The target was a DUF2528 family protein from Enterobacterales.

Target sequence: MPNIKRYEIDYDWKANVTVEIDHDIVTDDALHELNNFWSNAEWRVEQHDGVLNAVLKMLAREIIFIQFTAGYTIDGLIKQFDWDSGNGQEGWPPMDGSHGIKIIDTEDLDIDYDDMSIKVKAVPQAA

Starting antibody Fv, numbered sequentially along its heavy (H:) and light (L:) chains: VH: QVQLVQSGAEVKKPGASVKVSCKAFGYTFTDYLIHWVRQAPGQGLEWVGWIRADRGSTNYAQKFQGRVTMTRDTSISTAYMELSRLRSDDTAVYYCARSNITHYYFDIWGQGTMVTVSS VL: DIQMTQSPSSVSASVGDRVTIACRASESIGKNLNWYQQRPGKAPQLLIYAASTLQSGVPSRFSGSGSGTDFTLTINSLQPEDFATYYCQQDLNYPLTFGGGTKLEIK

Computed backbone of the complex, before any changes:
């Protein structure tokens, strides 16, 4: 039986990333290899209650940034991690499941004028 | 038989709203997106947006943001598109079409709903 | 937005001809390109997705090729039912965009 688990990473109801991880491929050692690509790896493990959470949060942050700036379809987003096509994100494997991580879904950030409010503020007076 | 069936033609005055329905048959409605695509008379195809049938989240083309609302009722496998503050250049056939959530090619289309906006 | 440009805007051809329709994206879209056929008064129908994959039930005389910015729909041995308008569509980025269409008419 494959050891695949689906993770949903929610950014404060503003964005969401869903990925699947095959834990037979993405072992604890593999998670540490991913996390150690960037500095402060030990701090992230402690801060986020383990290496899995650290990796998931870094991945979700990366995906949220890609979607905010570019706005890909799910297939288009997966292809941004495809090294064979000349794309790829430094430090990340393909996200099509071939290396044990697959992007399933996103709920992208939406900045709507209707969610903005405007208040006129008094200019502070010199004391 | 997999199909999408839309509500009938509408004639509206400028400033009014229109709501078009799209009922799904022969497949699990909540597994797919419903897109809306319009075609003005003698013109090409224009994407309006989509709604995700399972949770109701939407994505609208910017030119329709603020005027379009997409909803669905999963109990009757039906999606809706409402366009408000209609103008004469909103006159078009409005199609619903489905895609899977990953790849956005439209393998099933509704028959289209003519919306005519005239004073 | 990714603009999709089709050429020619119309073409006249005879039954049995080989017809080629071009579609160009304003930036690279890889293979995220789909083709549709629309007969007069009817809804569009999917012909090809992922640039070259034929949809189930579409005759083998239809084929698609290309990647990046330049794509081609080819109809080998044109049949009477093929007289329609053809649209390309990209599905890499929002908003989803269509080409302006190519109308295929009988000569």
């Amino acid at each position: 039986m494959p050891n695949i688990k689906r993770y949903e990473i929610d950014y404060d109801w503003k964005a969401n990333v869903t990925v699947e991880i095959d834990h037979d491929i993405v072992t604890d050692d593999a998670l540490h290899e991913l996390n150690n690509f960037w500095s402060n790896a030990e701090w992230r493990v402690e801060q986020h209650d383990g290496v899995l959470n650290a990796v998931l949060k870094m991945l979700a942050r990366e995906i949220i940034f890609i979607q905010f700036t570019a706005g890909y379809t799910i297939d288009g987003l997966i292809k941004q991690f495809d090294w064979d096509s000349g794309n790829g994100q430094e430090g990340w494997p393909p996200m099509d499941g071939s290396h044990g991580i697959k992007i399933i879904d996103t709920e992208d950030l939406d900045i709507d004028y209707d969610d903005m409010s405007i208040k006129v503020k008094a200019v502070p007076q010199a004391a | 038989q997999v199909q999408l069936v839309q509500s009938g033609a509408e004639v509206k005055k400028p400033g009014a709203s229109v709501k078009v329905s799209c009922k799904a048959f022969g497949y699990t409605f909540t597994d797919y997106l419903i897109h809306w695509v319009r075609q003005a008379p003698g013109q090409g195809l224009e994407w309006v947006g989509w709604i995700r049938a399972d949770r109701g989240s939407t994505n609208y083309a910017q030119k329709f943001q603020g005027r379009v609302t997409m909803t669905r009722d999963t109990s009757i496998s039906t999606a809706y598109m409402e366009l408000s503050r209609l103008r004469s250049d909103d006159t078009a056939v409005y199609y619903c079409a489905r895609s899977n959530i990953t790849h956005y090619y439209f393998d099933i289309w509704g028959q289209g709903t003519m919306v005519t906006v005239s004073s | 937005d990714i603009q999709m440009t089709q050429s020619p805007s119309s073409v006249s051809a005879s039954v049995g001809d080989r017809v080629t329709i071009a579609c160009r994206a304003s930036e690279s879209i890889g293979k995220n390109l789909n083709w549709y056929q629309q007969r007069p008064g009817k809804a569009p129908q999917l012909l090809i997705y992922a640039a070259s994959t034929l949809q189930s039930g579409v005759p083998s005389r239809f084929s698609g090729s290309g990647s990046g910015t330049d794509f081609t729909l080819t109809i080998n041995s044109l049949q009477p039912e093929d007289f329609a308008t053809y649209y390309c569509q990209q599905d890499l980025n929002y908003p989803l965009t269509f080409g302006g269409g190519t109308k295929l008419e009988i000569k």

Every structure here was predicted, and every statement about binding was inferred from those models rather than measured.

The first mutant paired H:R52H with L:L92W and was less likely to bind than the starting design, by the model. H:Arg52 in CDR-H2 had formed a salt bridge with target Asp105. L:Leu92 in CDR-L3 had rested against target Tyr72 and Gly76 while its backbone hydrogen-bonded to Thr73. The mutant could not be placed reliably, so its contacts were unknown, and either the lost charge or the added bulk could have been responsible.

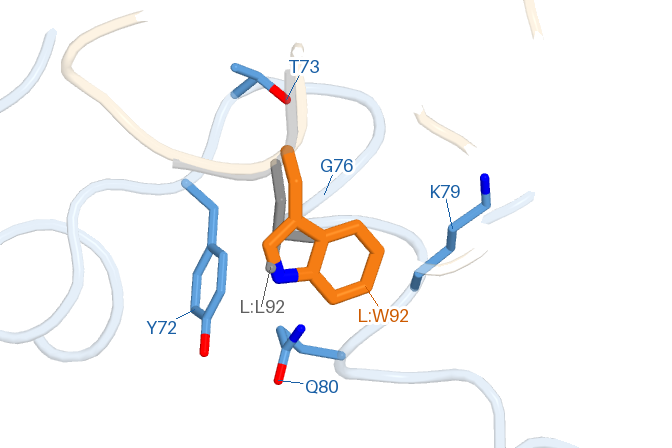
L:L92W is shown near target Tyr72, Thr73 and Gly76, with the old side chain gray, the new one orange and target residues blue. Only one of the repeated predictions is pictured each time, with dashes for its possible hydrogen bonds; the description keeps to bonds found in a majority of the models.

With the starting design still the current lead, L:N32E was predicted to be very harmful. L:Asn32 in CDR-L1 had hydrogen-bonded to Asp75 and Lys79 on a target helix. A neutral amide can serve both an acid and a base, whereas glutamate was probably repelled by target Asp75, although no dependable complex emerged to confirm this.

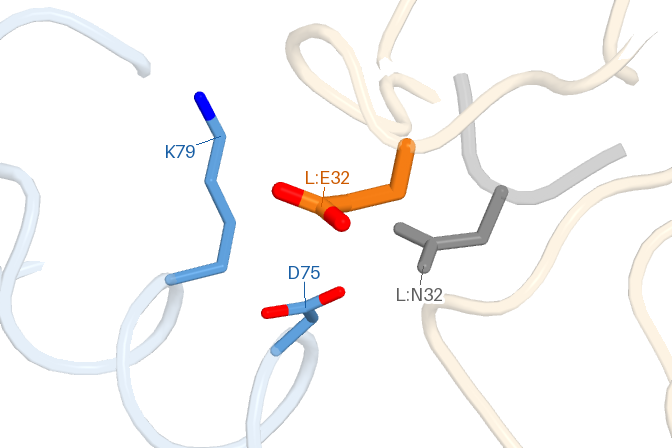
L:N32E is shown beside target Asp75 and Lys79.

Combining L:N32E with L:N93K was also expected to hurt badly. L:Asn93 in CDR-L3 had hydrogen-bonded to the target backbone at Ala70 and Gly71 and leaned on Tyr72. The new contacts were uncertain, and since the glutamate had been so damaging alone, this mutant said little about the lysine.

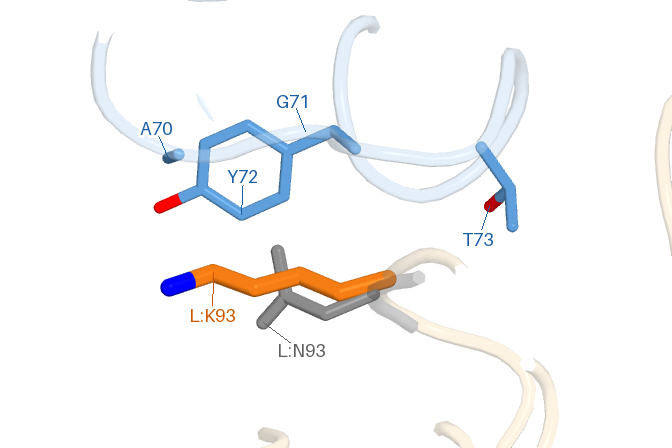
L:N93K is shown with target Ala70, Gly71, Tyr72 and Thr73.

The swap L:L96D made binding much less likely, by the model. L:Leu96 in CDR-L3 had only grazed target Thr73, and the mutant had no convincing placement, so direct contacts did not explain the size of the loss. This position usually lies where the heavy and light domains meet, and burying a charge there may have disturbed the binding loops.

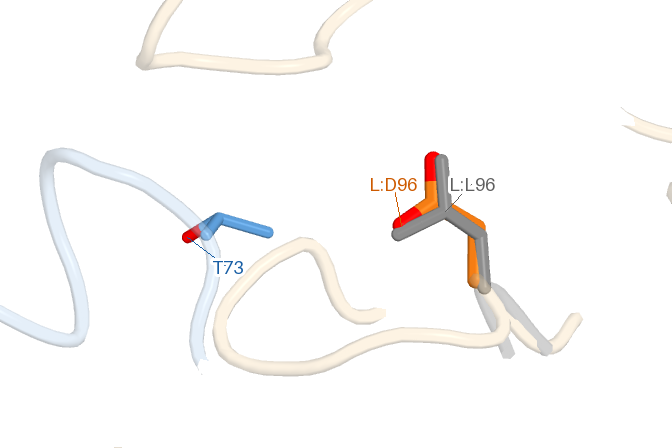
L:L96D, overlaid on the earlier design's pose, is shown near target Thr73.

Together, H:R55L and H:H103W were predicted to do considerable harm. H:Arg55 in CDR-H2 had formed salt bridges with target Asp105 and Glu107, while H:His103 in CDR-H3 had lain against target Asp75. Leucine cannot pair with those strand carboxylates, and tryptophan might have crowded the helix. With both changed and no trustworthy complex, the blame could not be divided.

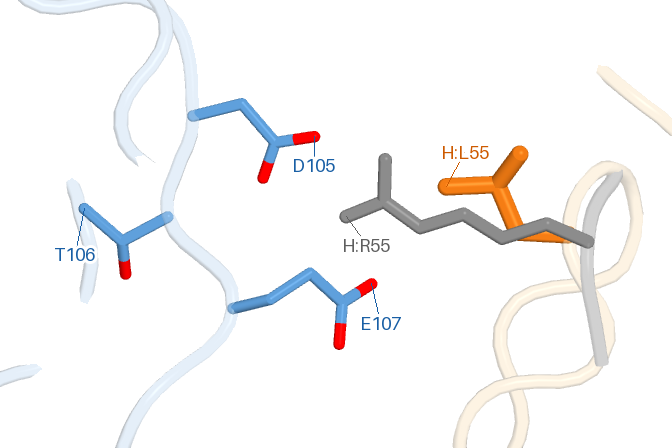
H:R55L, overlaid on the earlier design's pose, is shown with target Asp105, Thr106 and Glu107.

L:L96F was expected to hurt severely. The leucine's glancing contact with target Thr73 again offered little explanation, and the position of the new ring was uncertain. Because phenylalanine kept the site nonpolar, the result suggested that size or shape mattered here too.

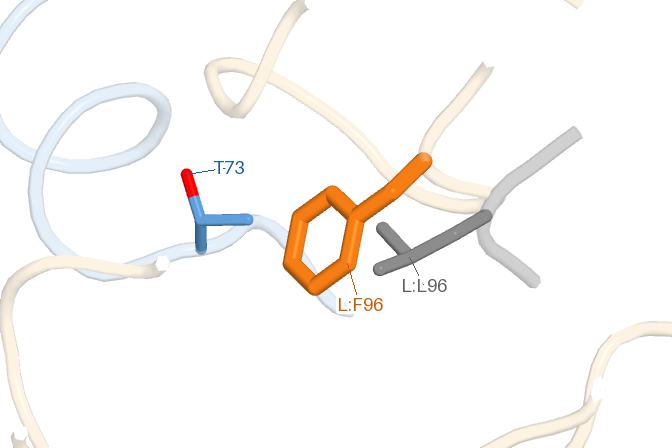
L:L96F is shown next to target Thr73.

The L:L92T mutant was far less likely to bind, by the model, and no clear binding mode emerged. Threonine could in principle have kept the backbone hydrogen bonds to target Thr73. However, it is shorter, more polar and branched closer to the main chain than leucine, so it probably covered target Tyr72 and Gly76 poorly.

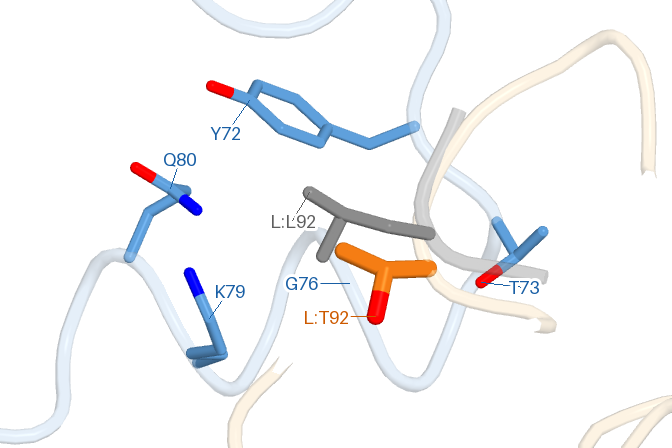
L:L92T is shown among target Tyr72, Thr73, Gly76, Lys79 and Gln80.

Next came H:R55K with L:N32Q, a pair predicted to be strongly harmful. Lysine retained the charge that had engaged target Asp105 and Glu107, and glutamine retained the amide that had bonded to target Asp75 and Lys79. Each changed the reach of its side chain, which pointed to geometry, but the modelled complex was too uncertain to show which swap mattered.

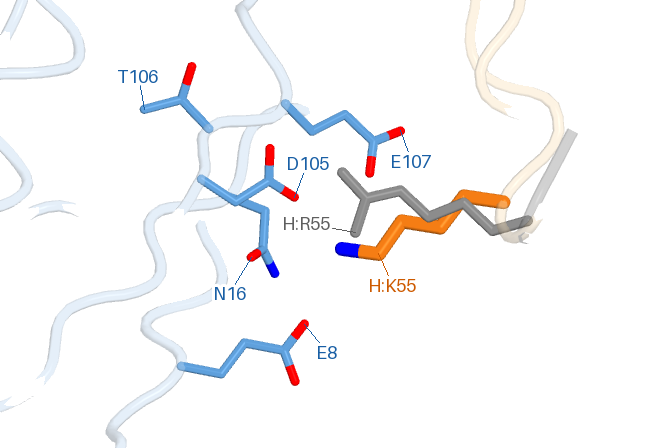
H:R55K is shown with target Asp105 and Glu107, along with Glu8 and Asn16.

By the model, L:L92Y left the antibody much less likely to bind. An aromatic ring might have been imagined stacking on target Tyr72, but no reliable arrangement appeared. The space that leucine had filled beside target Tyr72 and Gly76 may have been too tight for a rigid ring.

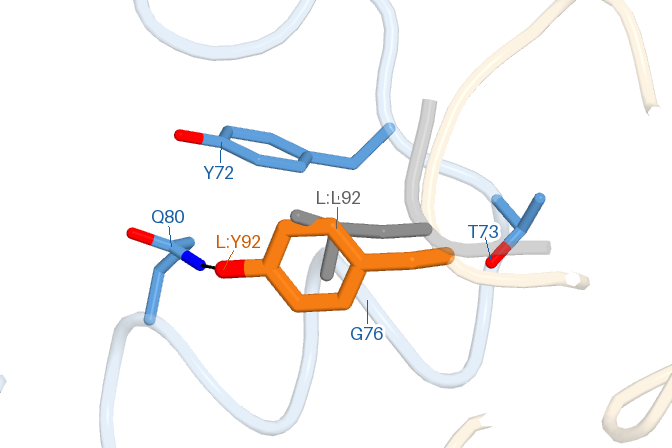
L:L92Y is shown beside target Tyr72, Thr73, Gly76 and Gln80.

On its own, L:L92W was expected to hurt greatly. Its contacts could not be established, but smaller and larger replacements had now both fared badly, suggesting that leucine's shape suited the surface at target Tyr72. The first mutant, which also carried H:R52H, had suffered less, a difference the contacts did not explain.

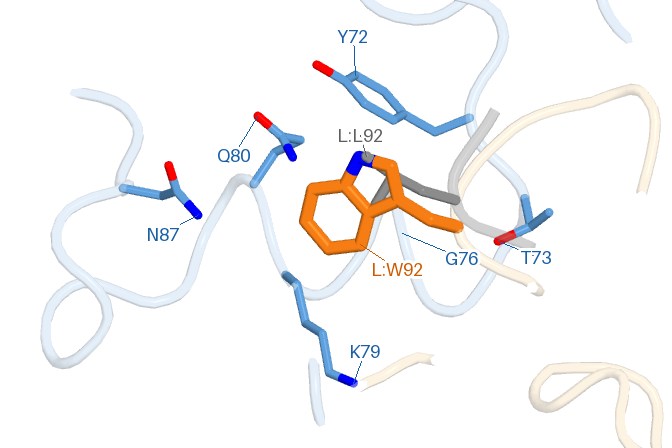
L:L92W is shown with target Tyr72, Thr73, Gly76, Lys79, Gln80 and Asn87.

L:L96N was predicted to be highly harmful. Asparagine is neutral and close to leucine in size, yet the mutant found no settled position on the target. Taken with aspartate and phenylalanine, this implied that L:Leu96 mattered more as a fitted hydrophobic support than for its faint contact with target Thr73.

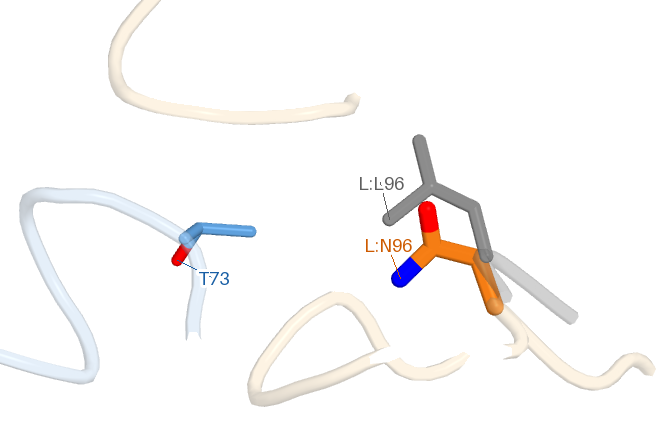
L:L96N is shown close to target Thr73.

In CDR-H3, H:T102I sharply lowered the modelled likelihood of binding. H:Thr102 had nestled against target Ile74 and Asp75, with a main-chain hydrogen bond to the latter. Isoleucine keeps the branching but trades the hydroxyl for a larger nonpolar group, which may have prevented that close approach. Its own contacts were unresolved.

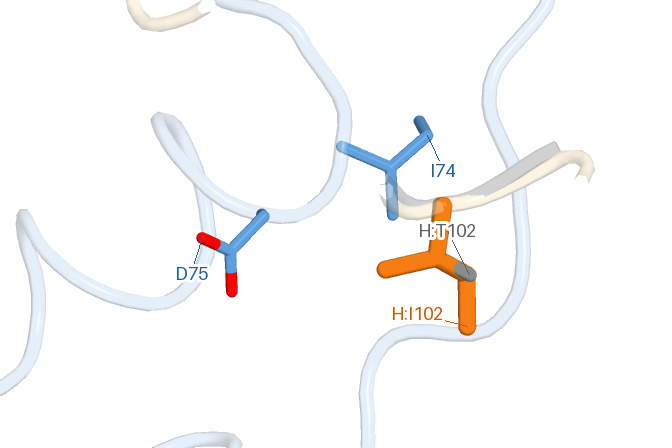
H:T102I is shown alongside target Ile74 and Asp75.

The CDR-L3 swap L:D91P was expected to hurt. L:Asp91 had taken part in a backbone hydrogen bond with target Thr73. Proline restricts the main chain and may have reshaped this stretch of the loop, though the mutant was not placed well enough to tell.

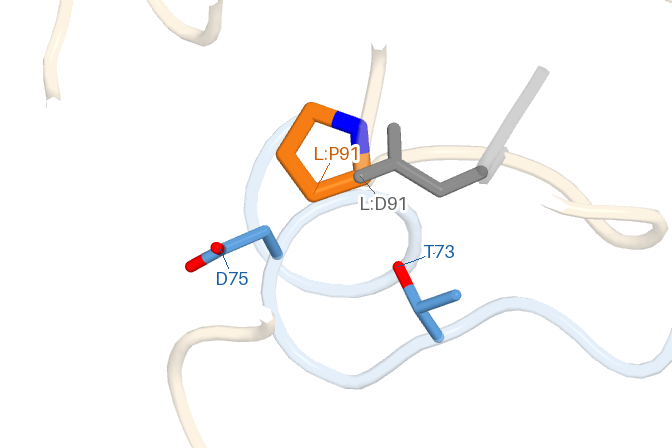
L:D91P is shown near target Thr73 and Asp75.

With H:R55N, binding became far less likely, by the model. Asparagine is short and uncharged, and could not replace the arginine's salt bridges to target Asp105 and Glu107. No credible complex was obtained, but the simplest reading was that this acidic patch needed a long, positively charged partner.

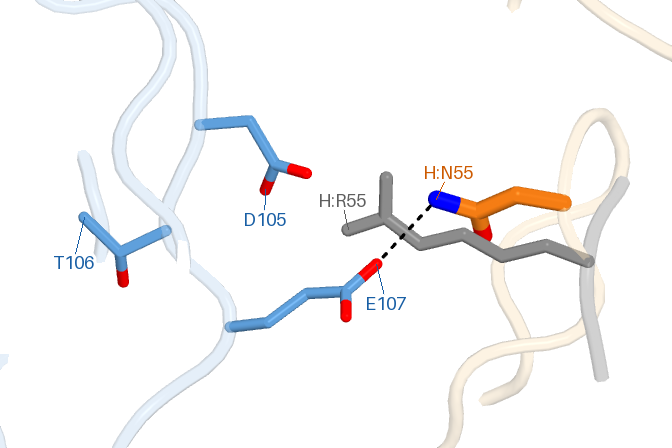
H:R55N is shown with target Asp105, Thr106 and Glu107.

The mutant carrying H:R55K and H:I101L was predicted to be helpful, and it replaced the starting design as the current lead. H:Lys55 kept the salt bridges to target Asp105 and Glu107. In CDR-H3, H:Ile101 had brushed target Ile74 and Ile104, whereas leucine brushed only Ile74. Elsewhere, H:Ser57 gained packing against target Glu107, and H:Arg52 came near the like charge of target Arg6. Neither swap was tested alone, so neither could take the credit. Still, the tolerance of lysine here cast suspicion on L:N32Q in the earlier pairing.

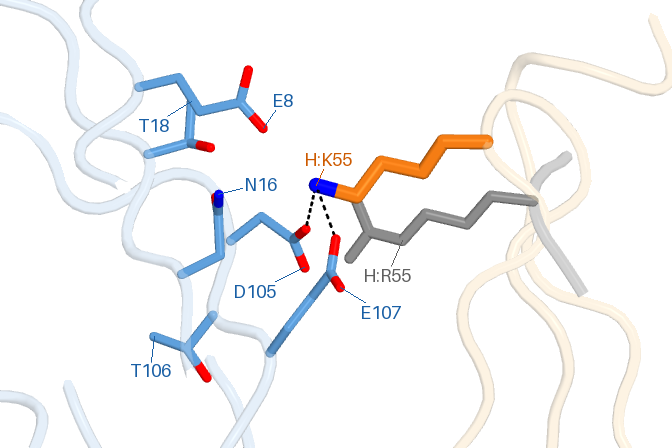
H:R55K is shown with target Asp105 and Glu107, as well as Glu8, Asn16 and Thr18.

Added to that lead, L:N93K was expected to help, and the resulting mutant became the current lead. L:Lys93 stayed against target Tyr72 but gave up the asparagine's hydrogen bonds to the backbone of target Ala70 and Gly71. No new salt bridge appeared, so the contacts did not account for the gain, although lysine's long aliphatic stem may have suited the ring. The earlier loss with L:N32E and L:N93K therefore probably came from the glutamate.

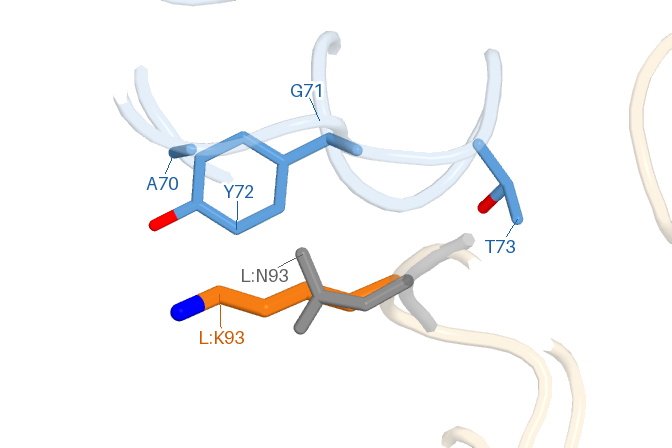
L:N93K is shown beside target Ala70, Gly71, Tyr72 and Thr73.

L:N32L, made on the current lead, was predicted to be very harmful and was not kept. Leucine still touched target Asp75 but could not make the hydrogen bonds to Asp75 and Lys79. The effect reached the heavy chain, where H:Thr102 lost both its packing and its backbone hydrogen bond with target Asp75. A new hydrogen bond from H:Asn59 to target Asp108 evidently did not compensate. L:Asn32 thus seemed to help seat the target helix against both chains.

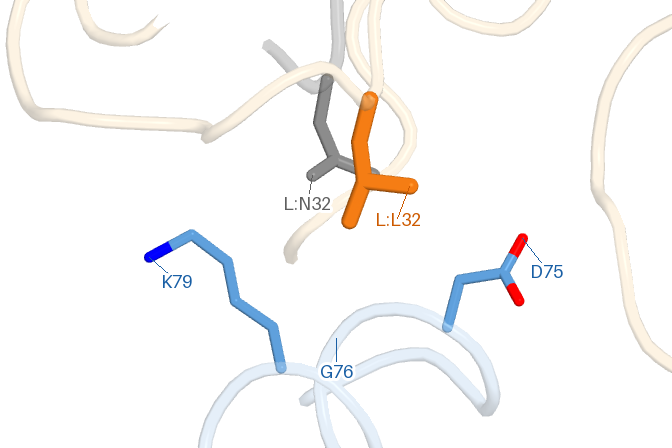
L:N32L is shown with target Asp75, Gly76 and Lys79.

The best design in the series carried H:R55K, H:I101L and L:N93K. By the model it was far more likely to bind than the start, although its interface was predicted with only moderate confidence.

Final sequence: VH: QVQLVQSGAEVKKPGASVKVSCKAFGYTFTDYLIHWVRQAPGQGLEWVGWIRADKGSTNYAQKFQGRVTMTRDTSISTAYMELSRLRSDDTAVYYCARSNLTHYYFDIWGQGTMVTVSS VL: DIQMTQSPSSVSASVGDRVTIACRASESIGKNLNWYQQRPGKAPQLLIYAASTLQSGVPSRFSGSGSGTDFTLTINSLQPEDFATYYCQQDLKYPLTFGGGTKLEIK

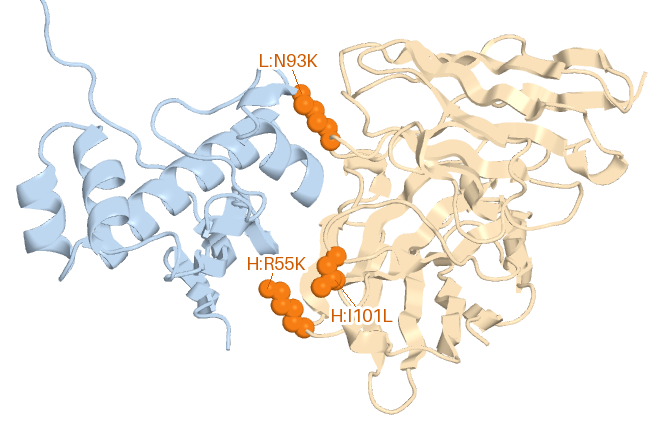
The whole final complex is shown with the target pale blue, the binder pale orange and the side chains that differ from the start as orange spheres.

Overall, the predictions favored a binder that met the target's acidic strand with long, positive side chains. H:Arg52 paired with target Asp105, and either arginine or lysine at H:55 reached both Asp105 and Glu107. At the target helix they favored small polar residues, with L:Asn32 bonding to Asp75 and Lys79 and H:Thr102 fitting against Ile74 and Asp75, flanked by H:His103 and H:Tyr104.

The target loop from Gly71 to Thr73 was held largely through backbone hydrogen bonds involving L:Asp91, L:Leu92 and L:Tyr94, so the shape of CDR-L3 appeared to be central. There the predictions preferred leucine at both L:92 and L:96, and lysine over asparagine at L:93. They disfavored removing the charge at H:55, placing an acidic or nonpolar residue at L:32, isoleucine at H:102, proline at L:91, and exchanging either CDR-L3 leucine for a polar or aromatic side chain.